Editing an antibody Fv against a Methanoregula response regulator

The starting design was an antibody Fv modelled against a largely helical patch of a response regulator from Methanoregula. All structures and binding effects described here were computed, not measured.

Target sequence: MEDSMISALVVDPDPAMGSYISDICEKTGSFKVHTAESGEAALVWLFTNDVDVIVSGSRMPEMTGVELLRSLREQNLQIPFIFFTEEDSSALKNEAYINDAYGFITRRGTEKKPFLDLMRLMYWAAGYNDRMD

Starting design: VH: EVQLQESGPSLVKPSQTLSLTCSVTGDSIFPPAWSWIRKFPGNKLEYMGYIAFDGTTDYHPSLKSRISITRDTSKNQHYLQLSSVTTEDTATYYCANANGYYWGEGTLVTVSA VL: DIVLTQSPATLSVTPGDSVSLSCRASQSVSDSLHWYQQKSHESPRLLIKYASTRLSGIPSRFSGSGSGTDFTLSINSVETEDFGMYFCQQSSSDTITFGGGTKLEIK

This is the structural model for those sequences.
């Protein structure tokens, strides 16, 4: 059986949120999700692993989501990067898109629509990334 | 290679709506956010706003009541509309990637009676 | 809005001179300060991101420094193709703004 699933990295300091996103995505049968609880852990894992898409929070201790994104782009890693965060500021969105974020989704707790929007964007991002290969 | 080109009328009368098109060609490495920037006489630059891949927009506060940035992804085009123009809107208008790497050639729009 | 004040307004130099261009912000922008070059009849070209990160393809004679409110673009040994306008831009606040520019011209 060929592994055609979309590989995703979910970065969120709250392990419950990381697990929740992972469970929702994997329930579709289309995603294989790895979770990281920090930007540093994400960078370490990406040193030896490839993913089709990264989903990240914005507020994280030590290394923010924007700092993680900047670090990836400085290494010429153009992996589609989606912010999934409760923050909704123009300054944050400006920094996201200046660094080639693929998308920015504002969530309110566990309201369903943002999670559906997230999965839709992850599907599209994975197709975009595959075309570059 | 991504290439951007602005198009639209070069002369607009006061109180009318300025409408410009940005056409994107070349390799579509990313579905990036697309921005509009203008340069006034006297070399002053103003960031007008952007539209993201998912249709999300963000606009300069001074323009929010008059500006609309839209897109048609099937045509690889995005559009600027600026309503109720005055002579103070005379400028060279650029479209660009939000990351600042790719710019159009710019188009001068003069607002004059 | 964050005001970016660039000085000098005009800098007249001979090719081979080394120069520094200043950008001061009305409040801290941390390192979210970027430098553009615009030659006559051309579009702006991004040179430096985040105060000091030179983009690929930008000559090593260009360098940037600073943080907070005071930033400098340095050009070591100016070449004839370097003449034109230089703008700083900040992305720290909700409203992106540009400085007024420095014109680098031949003496």
């Amino acid at each position: 059986m060929e592994d055609s699933m979309i590989s995703a990295l979910v970065v969120d300091p709250d392990p419950a949120m990381g697990s929740y996103i992972s469970d929702i995505c994997e329930k579709t049968g289309s995603f294989k999700v790895h979770t990281a609880e920090s930007g540093e852990a994400a960078l370490v894992w990406l040193f030896t692993n490839d993913v089709d898409v990264i989903v990240s929070g914005s507020r994280m201790p030590e290394m923010t989501g924007v700092e993680l994104l900047r670090s990836l782009r400085e290494q010429n890693l153009q992996i589609p990067f989606i912010f999934f965060t409760e923050e909704d500021s123009s300054a944050l969105k400006n920094e996201a898109y200046i660094n080639d974020a693929y998308g920015f989704i504002t969530r309110r707790g566990t309201e369903k629509k943002p999670f559906l929007d997230l999965m839709r964007l992850m599907y599209w991002a994975a197709g975009y990334n595959d075309r570059m290969d | 290679e991504v290439q951007l080109q602005e198009s639209g009328p070069s002369l607009v009368k006061p109180s009318q709506t300025l409408s410009l098109t940005c056409s994107v060609t070349g390799d579509s490495i990313f579905p990036p956010a697309w921005s509009w920037i203008r340069k006034f006489p006297g070399n002053k630059l103003e960031y007008m706003g952007y539209i993201a891949f998912d249709g999300t927009t963000d606009y300069h506060p001074s323009l929010k009541s008059r500006i609309s940035i839209t897109r048609d992804t099937s045509k690889n085009q995005h559009y600027l509309q600026l309503s109720s123009v005055t002579t103070e809107d005379t400028a060279t208008y650029y479209c660009a990637n939000a990351n600042g790497y790719y710019w159009g050639e710019g188009t001068l729009v003069t607002v004059s009676a | 809005d964050i005001v970016l004040t660039q000085s000098p307004a005009t800098l007249s130099v001979t090719p081979g001179d080394s120069v520094s261009l200043s950008c001061r912000a009305s409040q801290s922008v941390s390192d979210s300060l970027h430098w553009y070059q615009q030659k006559s009849h051309e579009s702006p070209r991004l040179l430096i991101k985040y105060a000091s990160t030179r983009l690929s393809g930008i000559p090593s004679r260009f360098s940037g420094s600073g943080s907070g409110t005071d930033f400098t673009l340095s050009i070591n040994s100016v070449e004839t193709e370097d003449f034109g306008m230089y703008f700083c831009q900040q992305s720290s606040s909700d409203t992106i703004t540009f400085g007024g520019g420095t014109k680098l011209e031949i003496k």

Numbering runs sequentially along each chain and follows no antibody scheme. Heavy-chain Ala33, Tyr50, Ala52 and Ala98 gathered around target Tyr97, while heavy-chain Phe53 lay against target Tyr102, Leu121 and Trp124. The other side was more polar: light-chain Ser32, Tyr50 and Ser91 hydrogen-bonded to target Glu95, and light-chain Asp31 formed a salt bridge with target Arg70. Each round edited the best design so far, called the template.

Round 1. Heavy-chain p.Ile29Met yielded a binder predicted to grip the target about as firmly as the template. Neither isoleucine nor methionine made a lasting target contact from this CDR-H1 position, so exchanging one hydrophobic side chain for another probably mattered little to the interface. The edit was not kept.

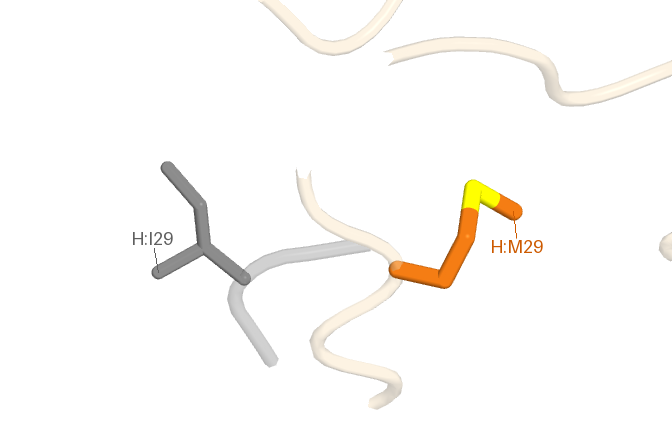
Heavy-chain p.Ile29Met, with the old binder overlaid on the new pose, the old side chain gray and the new one orange; target residues, otherwise blue, are too distant to appear. The close-ups each come from a single predicted structure, whose polar contacts are dashed; the description keeps to bonds found in a majority of the models.

Round 2. When heavy-chain p.Phe30His and light-chain p.Ser92Met/p.Asp94Glu were made, predicted recognition of the target deteriorated. Heavy-chain Phe30 had rested on target Tyr128 and bonded to it through the backbone, whereas histidine only grazed target Arg131. In CDR-L3, the longer Glu94 lost the aspartate's hydrogen bond to the backbone of target Ala91, and light-chain Ser93 lost its backbone bond to target Asn94. Light-chain position 92 stayed marginal. Either loop could have been responsible, and the template stood.

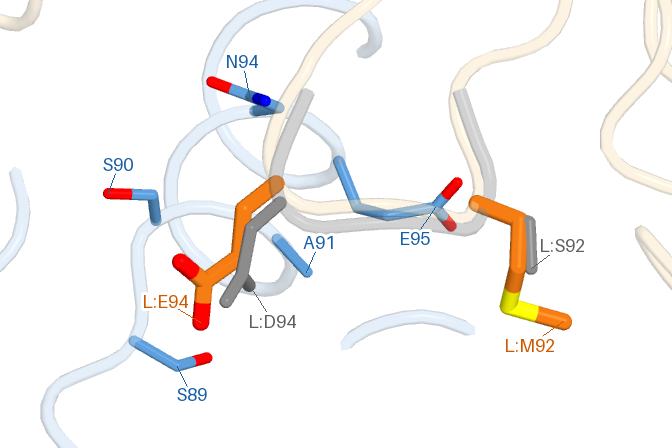
Light-chain p.Ser92Met/p.Asp94Glu beside target Ser90, Ala91, Asn94 and Glu95.

Round 3. For predicted binding, heavy-chain p.Thr56Asn was beneficial. Threonine at this CDR-H2 position had made no steady contact. Asparagine lay against target Tyr97 and hydrogen-bonded both to it and to the backbone of target Phe104. Nearby heavy-chain Asp54 gained bonds to the same partners and settled against target Gly103. The amide reaches farther than a threonine hydroxyl, which plausibly helped the whole loop tip engage. This became the template.

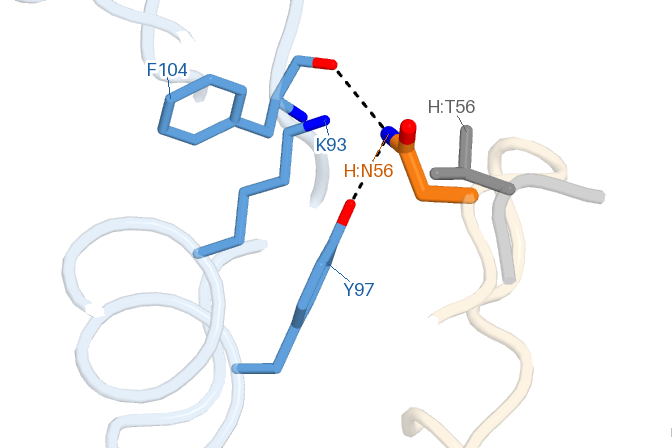
Heavy-chain p.Thr56Asn with target Lys93, Tyr97 and Phe104.

Round 4. With heavy-chain p.Phe53Pro, computed binding came out about equal to the template's. Proline kept contact with target Tyr102 and added target Tyr97, but gave up the phenyl ring's reach to target Leu121 and Trp124. Elsewhere, heavy-chain Ile29 met target Gln78, and heavy-chain Ala98 left target Tyr97. Gains and losses may have cancelled, suggesting that a large aromatic was not essential here. Phe53 stayed.

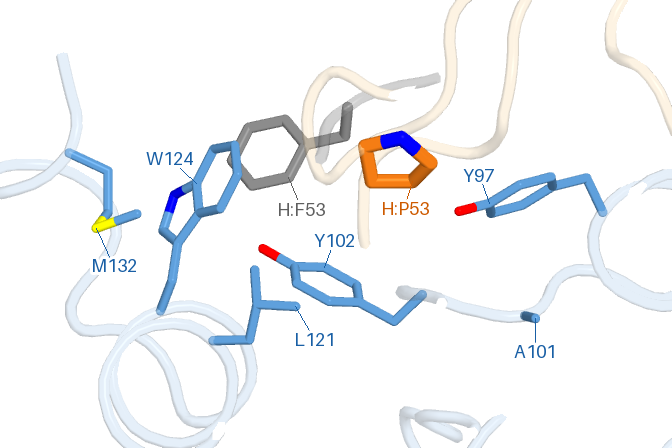
Heavy-chain p.Phe53Pro among target Tyr97, Tyr102, Leu121 and Trp124.

Round 5. Heavy-chain p.Ile29His/p.Asn56Met with light-chain p.Ile96Gln gave a binder expected to hold the target less firmly than the template. Heavy-chain Met56 leaned on target Lys93 and Tyr97 but lacked the amide's hydrogen bonds, and the contacts heavy-chain Asp54 had gained in round 3 disappeared. Heavy-chain His29 picked up target Met132, while light-chain Gln96 sat against target Asn94 as isoleucine had. The disrupted CDR-H2 network was the likeliest cause, though no edit was isolated. None was kept.

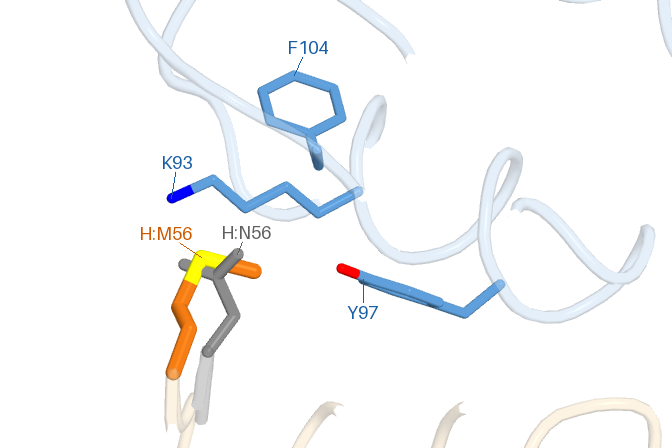
Heavy-chain p.Asn56Met with target Lys93, Tyr97 and Phe104.

Round 6. After light-chain p.Ser91Thr, modelled recognition continued essentially unaltered. This CDR-L3 position kept its hydroxyl and its hydrogen bond to target Glu95, and the added methyl group brought contact with target Ile98. That small hydrophobic addition was apparently too little to matter, so the template retained serine.

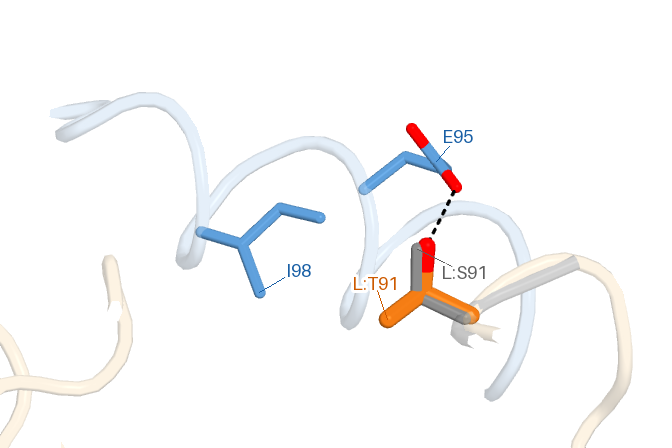
Light-chain p.Ser91Thr next to target Glu95 and Ile98.

Round 7. Heavy-chain p.Tyr50Leu together with light-chain p.Ser91Leu was detrimental to predicted binding. Heavy-chain Leu50 still met target Tyr97. Light-chain Leu91 reached target Ile98 but had no hydroxyl for target Glu95, which also lost its bond from light-chain Ser32. The backbone bonds from light-chain Ser93 and Asp94 to target Asn94 went too, although heavy-chain Pro32 and Asp58 gained contacts. Depriving a carboxylate of its partners is usually costly, but the missing aromatic ring may also have contributed. Both edits were dropped.

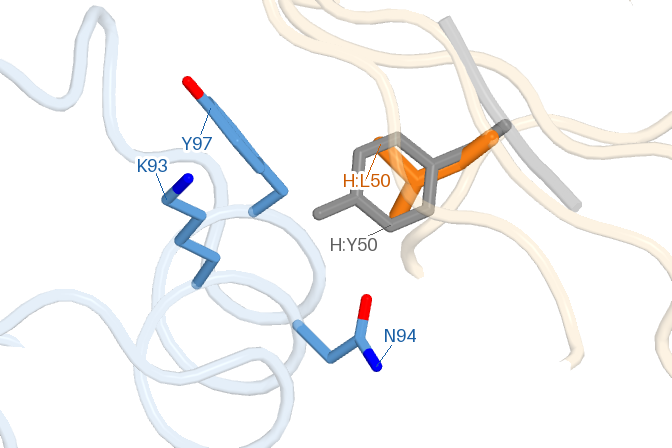
Heavy-chain p.Tyr50Leu with target Lys93, Asn94 and Tyr97.

Round 8. With heavy-chain p.Asp58Tyr and light-chain p.Ser91Thr, predicted binding came out stronger than for the template. Light-chain Thr91 again bonded to target Glu95 and touched target Ile98. Heavy-chain Tyr58 gave up the aspartate's hydrogen bond to target Ser90 and only brushed target Asn94, but heavy-chain Tyr50 now pressed against that asparagine and bonded to it. Some contacts lapsed, including the backbone bond from light-chain Ser93. Since the threonine alone had been neutral, the gain pointed to Tyr58 or the combination, perhaps acting through heavy-chain Tyr50. Both edits entered the template.

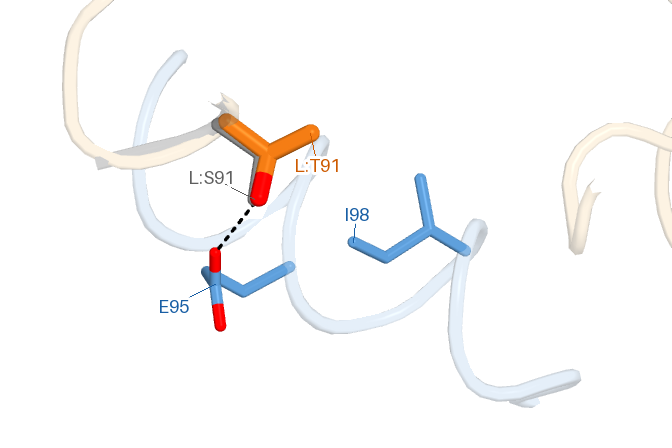
Light-chain p.Ser91Thr with target Glu95 and Ile98.

Round 9. Heavy-chain p.Asn56Thr/p.Tyr58Asn with light-chain p.Thr91Ser produced a binder predicted to grip less firmly than the template. Heavy-chain Thr56 only skimmed target Lys93 and Tyr97, without the asparagine's hydrogen bonds, and neighbouring Phe53 and Asp54 lost some packing. Light-chain Ser91 let go of target Ile98. New bonds to target Asn94, from heavy-chain Asn58 and the light-chain Ser93 backbone, evidently did not compensate. This agreed with round 3, though removing Tyr58 could have shared the blame. The template was unchanged.

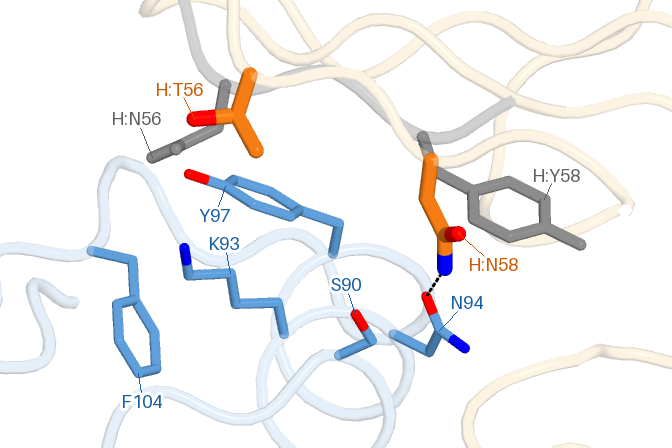
Heavy-chain p.Asn56Thr/p.Tyr58Asn near target Ser90, Lys93, Asn94, Tyr97 and Phe104.

Round 10. Once light-chain p.Ser93Gly was made, predicted recognition stayed much the same. Serine and glycine alike made only glancing contact with target Ala91 and Asn94, so the hydroxyl probably had little to contribute. The template kept serine.

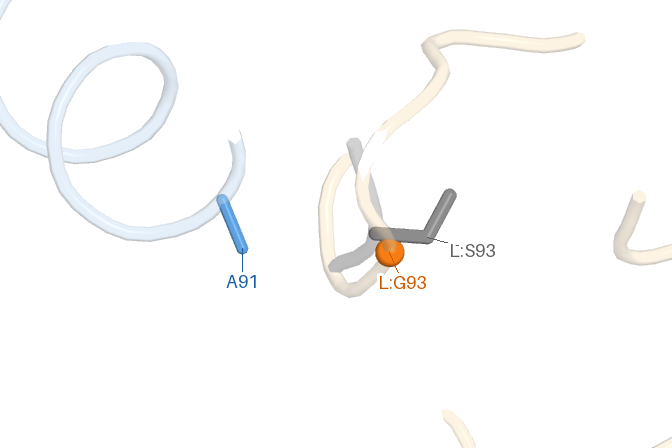
Light-chain p.Ser93Gly beside target Ala91.

Round 11. For computed binding, heavy-chain p.Pro31Arg was neutral. Neither residue held a steady contact from this CDR-H1 position, which may be why even replacing a rigid ring with a long, charged side chain made no clear difference. The edit was not carried forward.

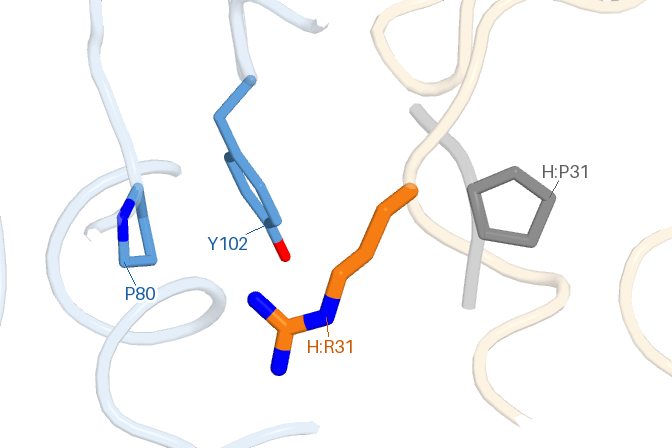
Heavy-chain p.Pro31Arg with target Pro80 and Tyr102.

Round 12. With heavy-chain p.Asn56Asp, modelled binding came out weaker than for the template. Aspartate kept the packing and hydrogen bond to target Tyr97 and even added a salt bridge to target Lys93. However, the bond to the target Phe104 backbone was lost, as was heavy-chain Ala33's contact with target Tyr97. A carboxylate is costly to strip of water, and this one sat near heavy-chain Asp54, so the extra negative charge plausibly cost more than the salt bridge returned. Asparagine stayed.

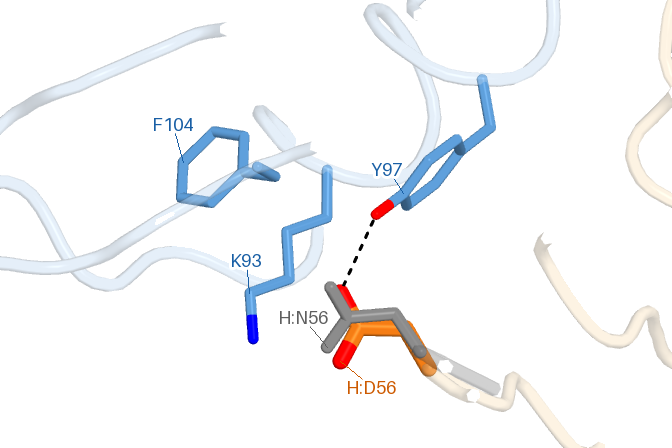
Heavy-chain p.Asn56Asp with target Lys93, Tyr97 and Phe104.

Round 13. Heavy-chain p.Ala52Gly/p.Asn56His/p.Tyr101Arg yielded a binder predicted to grip more firmly than the template. On the heavy chain, His56 lay against target Tyr97 without the asparagine's hydrogen bonds, Gly52 retained only a faint contact with that ring, and Arg101 in CDR-H3 just reached target Asn76, where tyrosine had made no steady contact. Heavy-chain Pro32 gained target Tyr102, heavy-chain Phe53 gained target Ala125, and light-chain Ser93 recovered its backbone bond to target Asn94. Heavy-chain Phe30, Ala33 and Asn99 lost some packing. Glycine may have let CDR-H2 settle differently, but the contacts did not clearly explain the gain or single out an edit. All three were adopted.

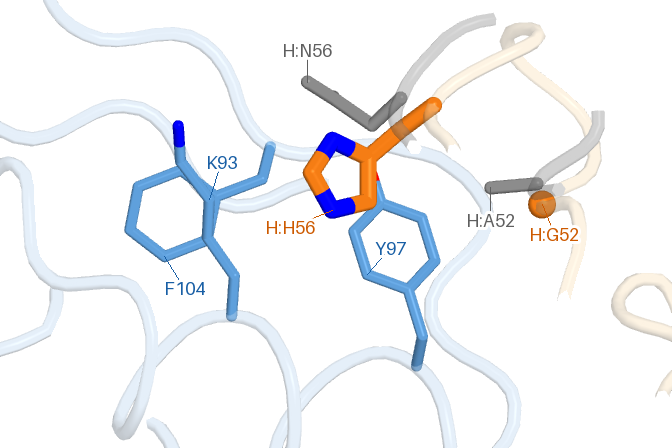
Heavy-chain p.Ala52Gly/p.Asn56His with target Lys93, Tyr97 and Phe104.

Round 14. After light-chain p.Thr91Ser, recognition was predicted to continue about as before. Contact with target Ile98 went with the methyl group, while the hydrogen bond to target Glu95 survived. This mirrored round 6 and strengthened the case that heavy-chain Tyr58 had driven round 8. Threonine remained in the template.

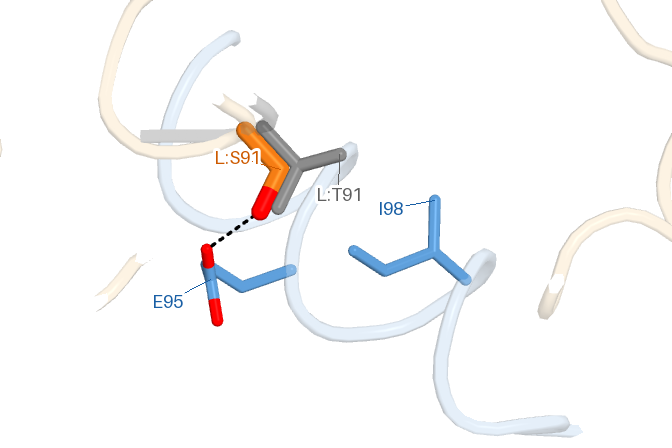
Light-chain p.Thr91Ser next to target Glu95 and Ile98.

Round 15. Heavy-chain p.Asn99Ser was neutral for predicted binding. The shorter CDR-H3 side chain lost the hydrogen bond to target Asp100 and only grazed that residue and target Ile98. Meanwhile heavy-chain Phe30 gained packing against target Tyr128 and a backbone bond to target Asn129, possibly offsetting the loss. The edit was not kept.

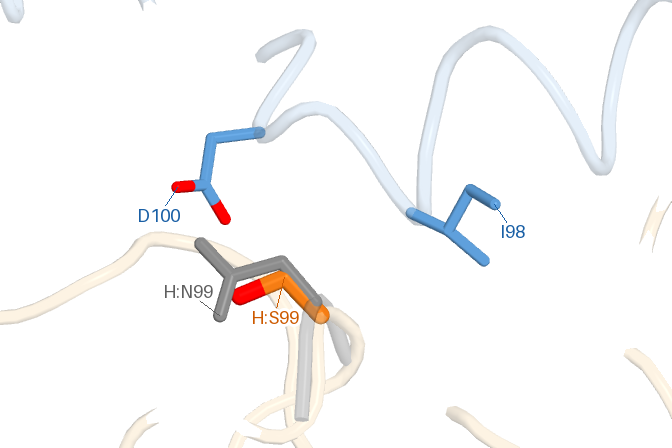
Heavy-chain p.Asn99Ser with target Ile98 and Asp100.

The best design overall came from round 13 and carried heavy-chain p.Ala52Gly/p.Thr56His/p.Asp58Tyr/p.Tyr101Arg and light-chain p.Ser91Thr. It was predicted to bind far better than the starting design, and its interface was modelled with confidence.

Final design: VH: EVQLQESGPSLVKPSQTLSLTCSVTGDSIFPPAWSWIRKFPGNKLEYMGYIGFDGHTYYHPSLKSRISITRDTSKNQHYLQLSSVTTEDTATYYCANANGRYWGEGTLVTVSA VL: DIVLTQSPATLSVTPGDSVSLSCRASQSVSDSLHWYQQKSHESPRLLIKYASTRLSGIPSRFSGSGSGTDFTLSINSVETEDFGMYFCQQTSSDTITFGGGTKLEIK

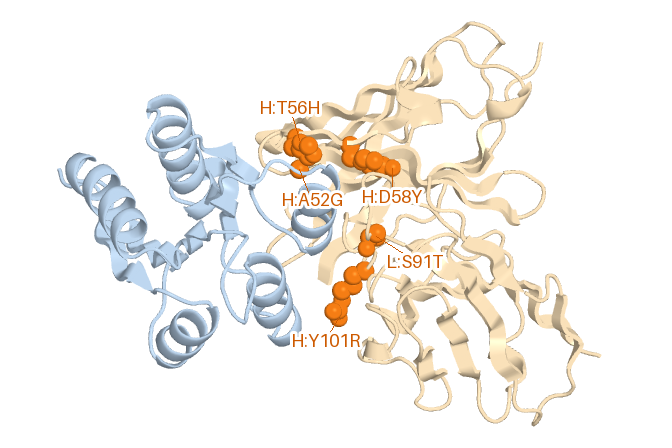
The whole final complex, with the target pale blue, the binder pale orange and the side chains that differ from the start as orange spheres.

Against this target, the predictions favored a CDR-H2 fitted around target Tyr97. Heavy-chain Tyr50, Asp54 and His56 all lay against that ring, with Asp54 bonding to it and to the target Phe104 backbone. Heavy-chain position 56 did best with a polar, largely uncharged side chain longer than threonine: asparagine, or histidine when accompanied by heavy-chain Gly52 and Arg101. Tyrosine was preferred at heavy-chain position 58, apparently for indirect reasons. Heavy-chain Phe53 covered the hydrophobic patch around target Leu121 and Trp124, although proline was tolerated.

On the light chain, the favored designs kept Ser32, Tyr50 and a small hydroxyl residue at position 91 bonded to target Glu95, with serine and threonine serving about equally. They also retained light-chain Asp31 opposite target Arg70, a pairing that was never varied.

The predictions argued against aspartate at heavy-chain position 56, despite its salt bridge. Less certainly, because those edits came in groups, they disfavored methionine there, leucine at heavy-chain 50 or light-chain 91, histidine at heavy-chain 30 and glutamate at light-chain 94. Single edits at heavy-chain 29, 31 and 99 and at light-chain 93 offered no predicted gain.